# Shaping a nanobody against a biotin/lipoyl attachment domain

Our target was a biotin/lipoyl attachment domain-containing protein from Actinomycetes.

Target sequence: MRHEVVAELPGNIWKIEVEPGARVEPGHCLLVMETMKMEIPVHAETAALVAEVRVAPGDQVAAGDVLVVLAP

Starting nanobody, numbered sequentially along the chain: DVQLVESGGGLVQPGGSLRLSCAASESIAGIKYLAWYRQGPGEQRELVAVIAKIGIQTYADSVKGRFTISRDNAKNMVYLLMSNLRPEDTAVYYCNRLDGTPWGQGTQVTVSS

The two are predicted to dock like this:
Amino acid sequence: MRHEVVAELPGNIWKIEVEPGARVEPGHCLLVMETMKMEIPVHAETAALVAEVRVAPGDQVAAGDVLVVLAP
Amino acid sequence: DVQLVESGGGLVQPGGSLRLSCAASESIAGIKYLAWYRQGPGEQRELVAVIAKIGIQTYADSVKGRFTISRDNAKNMVYLLMSNLRPEDTAVYYCNRLDGTPWGQGTQVTVSS
């Protein structure tokens, strides 16, 4: 089943670390957000295939915005 | 709402160590990000350390190498081990989810000779 990795809080997308088609493992960094002057890595919690990357560096996001779509 | 209660603050000399504790009212095992914040006198609250559900830790540049955040899901606790403390670390320290819920009272850390 596909699942969406969402932003936990508002912030800026600092950089993207994966591309669609990549296989990721738990702890693999998907992207880095910047909030409150701190760079927060957003990482995979399970092994998955990256199906979509819905954001780009420089994007502003709100809490709940979809960042990456993963497939088992 | 998860209630988070901070403790372990105190007065310490520069170079000293303290361990802050944060007790949660509910299971923290499913919480994706837990964090310590601090607010110094006359300053805005700043993010200090973040720990992800899977254990990955992120730190503000000002505390890298000196502070260690950890979580104990079995005990519903979050910790901040502070070492090599400096006067600029003086602040009220708060534990919260990264997505922000009602703030606790915080715990005062004072670093002074």

Every structure and binding change here was computed, with nothing measured at the bench.

## CDR2 and the target strand

We began with two swaps, V50E and I54D. The binder's Val50 lay against target Met38, and its Ile54 against His43 and Glu45. The variant was predicted to impair binding and was dropped. It had no reliable placement, perhaps because one new acid faced a greasy methionine and the other a like charge.

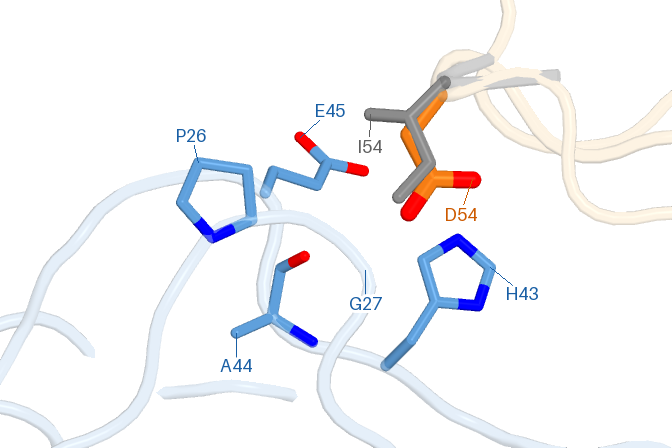
I54D overlaid on the earlier pose near target His43 and Glu45, with the old side chain gray, the new orange and the target blue. Here and below, any dashes link polar atoms that lie close in one sampled model; a bond that most other predictions lack is treated as absent in the text.

Next came V50I and Y59F. Both old residues met target Met38, Tyr59 only faintly. Predicted binding was essentially unchanged, so the start remained our working design. Ile50 reached target Ile40 as well as Met38, and the binder's Lys32 gained a salt bridge to Glu45. Position 50 apparently had room for a larger hydrophobic residue.

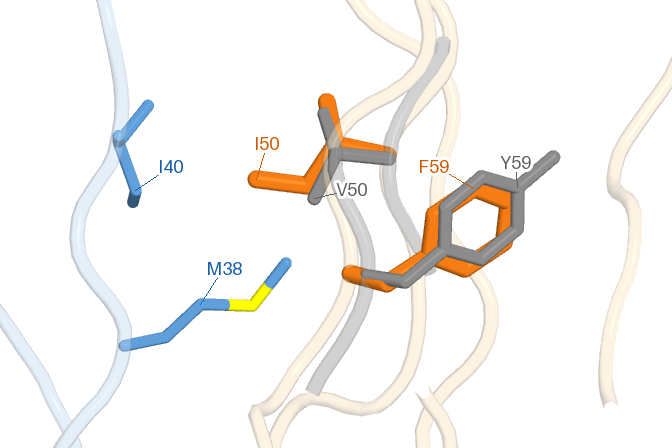
V50I and Y59F beside target Met38 and Ile40.

## The surface from Glu8 to Glu45

Y33F, Y59N and L98K replaced residues that touched target Glu8, grazed Met38 and rested on Leu9, respectively. Together they were predicted to impair binding. No dependable pose emerged, though a lysine beside the nonpolar Leu9 was a plausible liability.

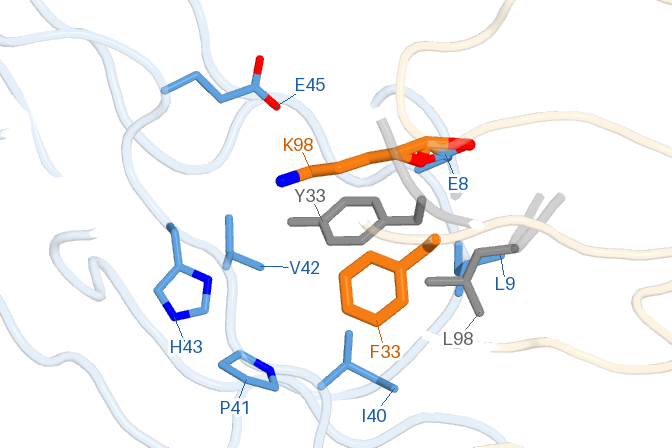
Y33F and L98K near target Glu8, Leu9 and Ile40.

With T58A and L98I, the contacts at stake were those of Thr58 with target Met38 and Pro41, and of Leu98 with target Leu9. The prediction was impaired binding, with the pose unresolved. Shortening one side chain or moving the other's branch point may have spoiled the fit.

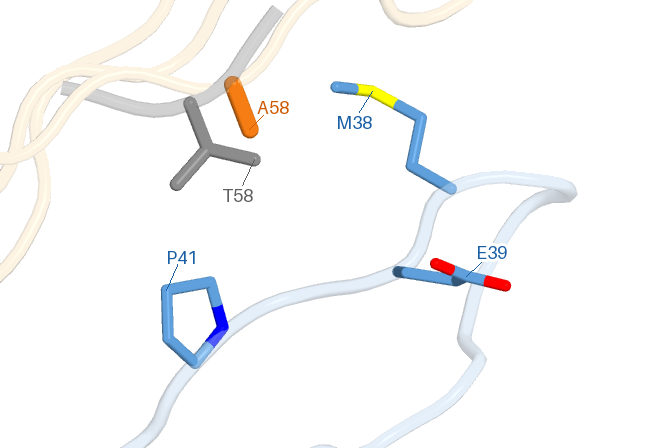
T58A beside target Met38, Glu39 and Pro41.

K32R came alone, replacing a lysine that formed a salt bridge with target Glu8. Predicted binding held steady, and the swap was not kept. The arginine paired with target Glu45 instead and hydrogen-bonded to the His43 backbone, seemingly an even trade.

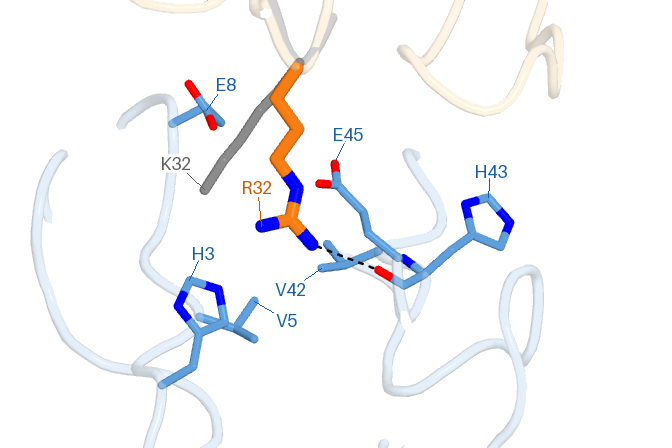
K32R among target Glu8, His43 and Glu45.

Then came A52S, Q57P and T58S. Of the old residues, only Thr58 had steady partners, target Met38 and Pro41. Modelled binding stayed about level. Ser58 merely skimmed the strand, and the binder's Ile54 lost its contact with His43, so those contacts appeared dispensable in this combination.

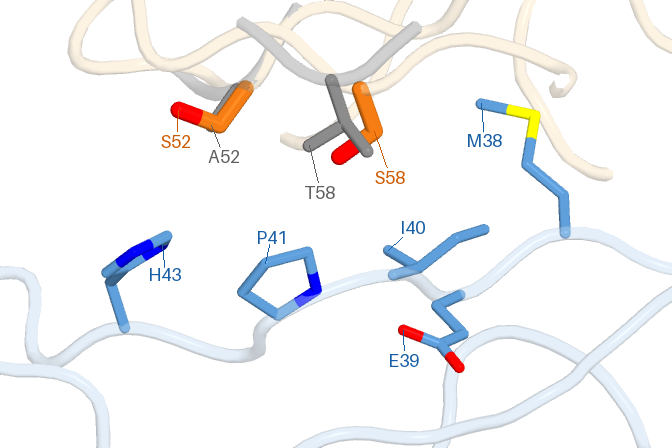
T58S and A52S near target Met38, Pro41 and His43.

Still on the starting design, I56L altered a residue lying against target His43, while D99H removed an acid close to target Glu8. The pair was predicted to impair binding and gave no trustworthy pose. Any relief of charge repulsion may have been outweighed by a poor fit of leucine or histidine.

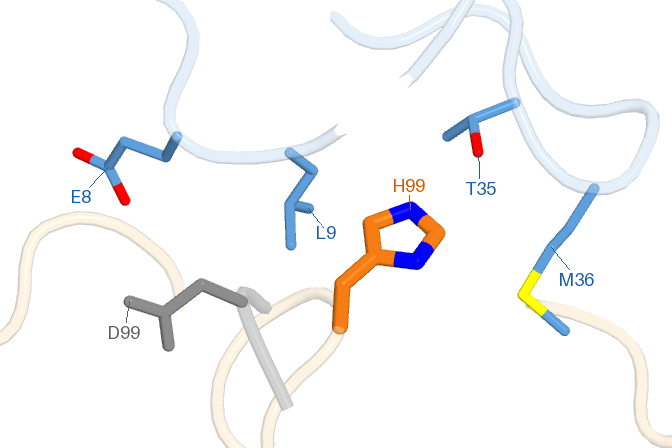
D99H near target Glu8, Leu9 and Met36.

K32R, Y33F and D99K all surrounded target Glu8, where Lys32 had made a salt bridge, Tyr33 had nestled and Asp99 had placed a like charge. This variant was predicted to improve binding and became the working design.

Arg32 now bridged to both target Glu8 and Glu45 and bonded to the His43 backbone. Phe33 touched target Ile40 and Val42 besides Glu8, Leu98 also reached Ile40, and Lys99 brushed Glu8. Better charge matching and broader hydrophobic contact probably worked together. Notice that K32R alone had been neutral, and that no single swap could claim the gain.

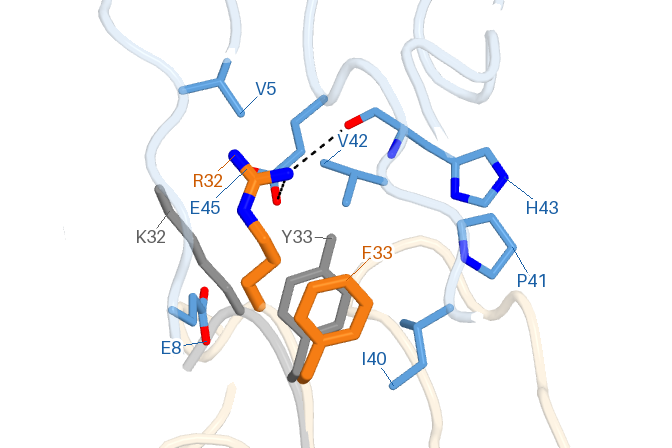
K32R and Y33F with target Glu8, Ile40, Val42, His43 and Glu45.

From there came R32N, V50D and Y59S. Arg32 held those polar links, while Val50 and, faintly, Tyr59 met target Met38. The swaps were predicted to impair binding severely and were discarded. No credible pose remained. Asparagine lacks arginine's reach and charge, and an acid at position 50 was again a suspect.

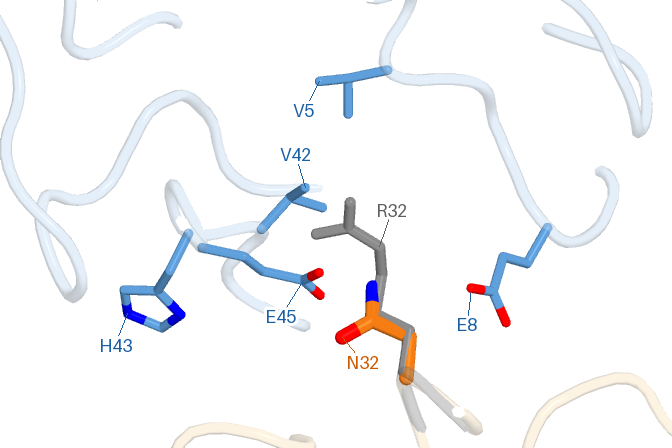
R32N overlaid on the earlier pose near target Glu8, His43 and Glu45.

## Around His43 and Glu45

K53N and Y59F changed a lysine salt-bridged to target Glu45 and a tyrosine at the fringe of Met38. The prediction was improved binding, and both swaps joined the working design. Asn53 hardly reached Glu45, Phe59 still only grazed Met38, and the binder's Arg32 no longer lay against Glu8. The contacts did not explain this gain.

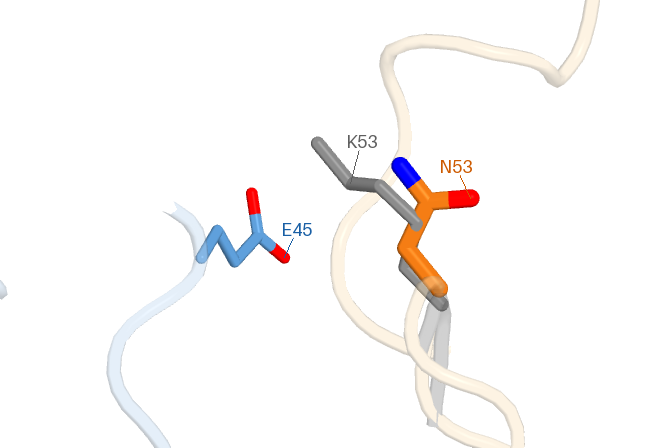
K53N beside target Glu45.

The next variant combined N53L, I54V and L98F. Asn53 had skimmed target Glu45, Ile54 had leaned on His43 and Glu45, and Leu98 had sat against Leu9 and Ile40. Binding was predicted to be greatly impaired, so none was retained. With no reliable pose, we could only suspect crowding by the phenylalanine ring or lost contact from the shorter valine.

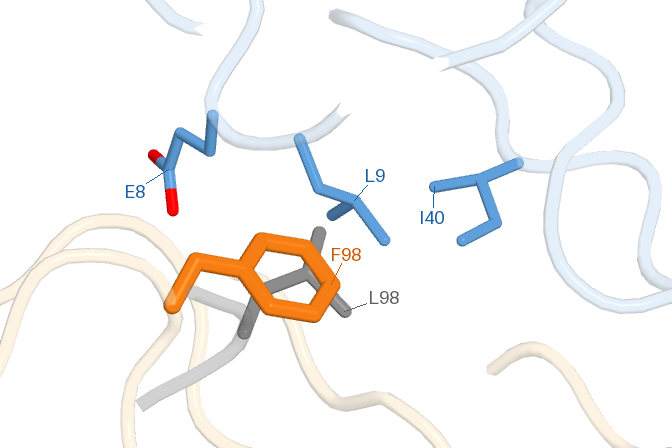
L98F overlaid on the earlier pose near target Glu8, Leu9 and Ile40.

I56V, by itself, trimmed one carbon from the residue against target His43. It was predicted to improve binding and was carried forward. Val56 kept the same partner, so the contacts offered no clear reason, although a compact side chain may have fitted more comfortably beside the ring.

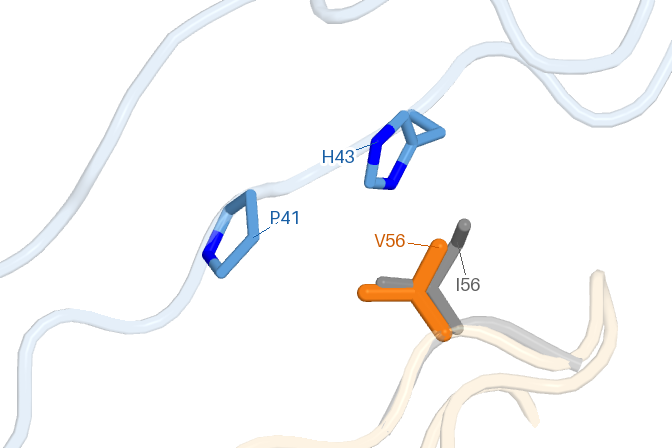
I56V beside target Pro41 and His43.

R32T, F33L and F59Y followed. Arg32 had engaged target Val42, Glu45 and the His43 backbone, Phe33 had covered Glu8, Ile40 and Val42, and Phe59 had brushed Met38. The trio was predicted to impair binding sharply and was set aside. Thr32 and Leu33 touched only Glu8, and the binder's Leu98 lost Ile40. The shorter side chains at 32 and 33 apparently could not reach the target strand.

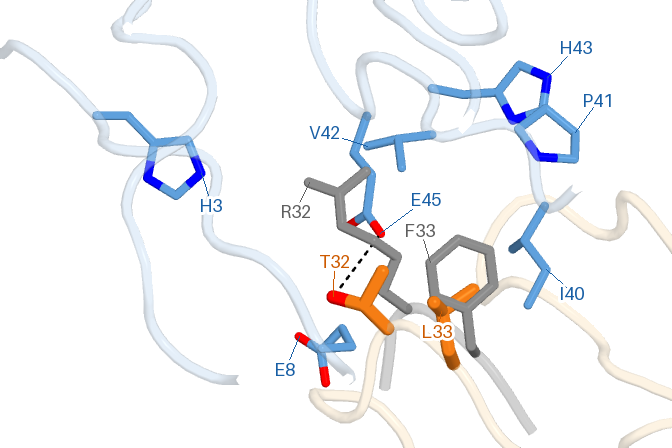
R32T and F33L with target Glu8, Ile40, Val42 and Glu45.

R32K, I54R and T58G involved that same arginine, the isoleucine on target His43 and Glu45, and the threonine on Met38. Here the model predicted heavily impaired binding and could not settle on a pose, leaving the working design as it was. Lysine had served at 32 earlier, so the bulky charge at 54 or the missing side chain at 58 seemed likelier causes, though neither was isolated.

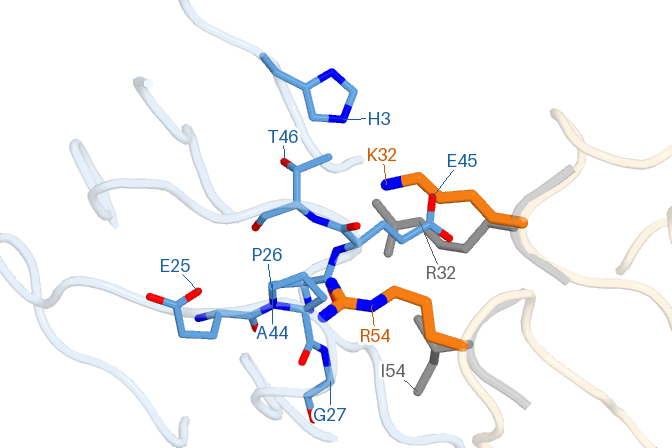
R32K and I54R overlaid on the earlier pose near target Glu25, Gly27 and Glu45.

## The rim and the Ile40 patch

Q57P and T101G changed two binder residues with no lasting target contact. They were predicted to improve binding, and both entered the working design. Neither new residue made steady contact either. Proline restricts a backbone and glycine frees it, so an effect on loop shape was possible, but that remained a guess.

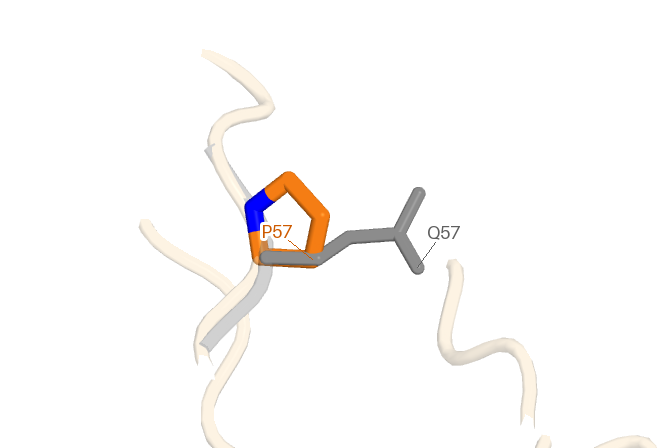
Q57P, with no target residue close enough to be drawn.

F33I and F59I replaced two rings, the first spanning target Glu8, Ile40 and Val42, the second just reaching Met38. This variant was predicted to impair binding greatly and was not kept. Ile33 only grazed Glu8 and Ile40, while Ile59 stayed marginal. New contacts from the binder's Val50 to Ile40 and Ile54 to Gly27 did not compensate, and losing the ring at 33 was the likelier cause.

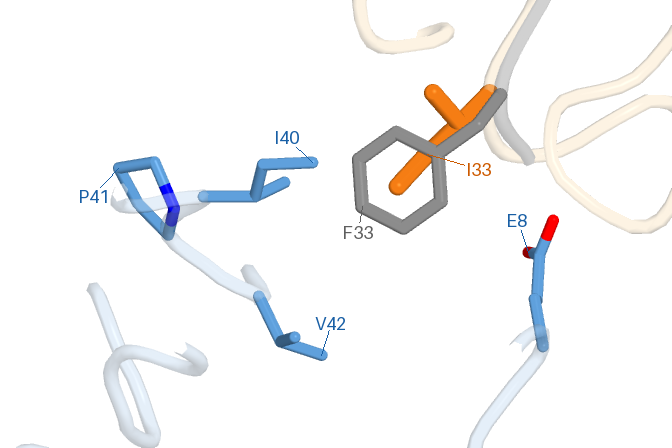
F33I beside target Glu8, Ile40 and Val42.

## The whole interface

The best design carried K32R, Y33F, K53N, I56V, Q57P, Y59F, D99K and T101G, which together were predicted to improve binding greatly over the start.

Final sequence: DVQLVESGGGLVQPGGSLRLSCAASESIAGIRFLAWYRQGPGEQRELVAVIANIGVPTFADSVKGRFTISRDNAKNMVYLLMSNLRPEDTAVYYCNRLKGGPWGQGTQVTVSS

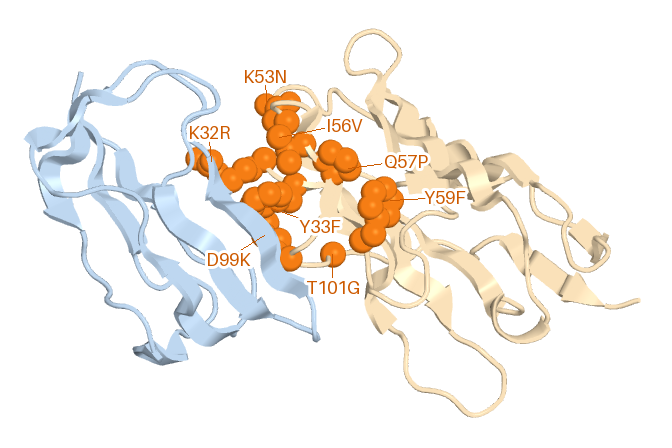
The final complex, with the target pale blue, the binder pale orange and side chains that differ from the start as orange spheres.

So what did this target want? The predictions favored a binder with arginine at 32, reaching target Glu45 and the His43 backbone, and phenylalanine at 33, spread over Glu8, Ile40 and Val42. These came together with lysine in place of an acid at 99, beside target Glu8.

Mostly nonpolar contacts carried the rest. The binder's Tyr37, Leu47 and Ala60 lay around target Met36 and Met38, its Ile54 and compact Val56 against His43, its Thr58 against Met38 and Ile40, and its Leu98 against Leu9 and Ile40. At the rim, the predictions preferred binder Asn53 with Phe59, and Pro57 with Gly101, for reasons the contacts did not reveal.

They disfavored variants with acids at binder positions 50 or 54, short side chains at 32, aliphatic residues at 33, alanine or glycine at 58, or replacements for Ile54 or Leu98. Each of those warnings came from combined swaps, so each marked a likely risk whose individual cost remained unknown.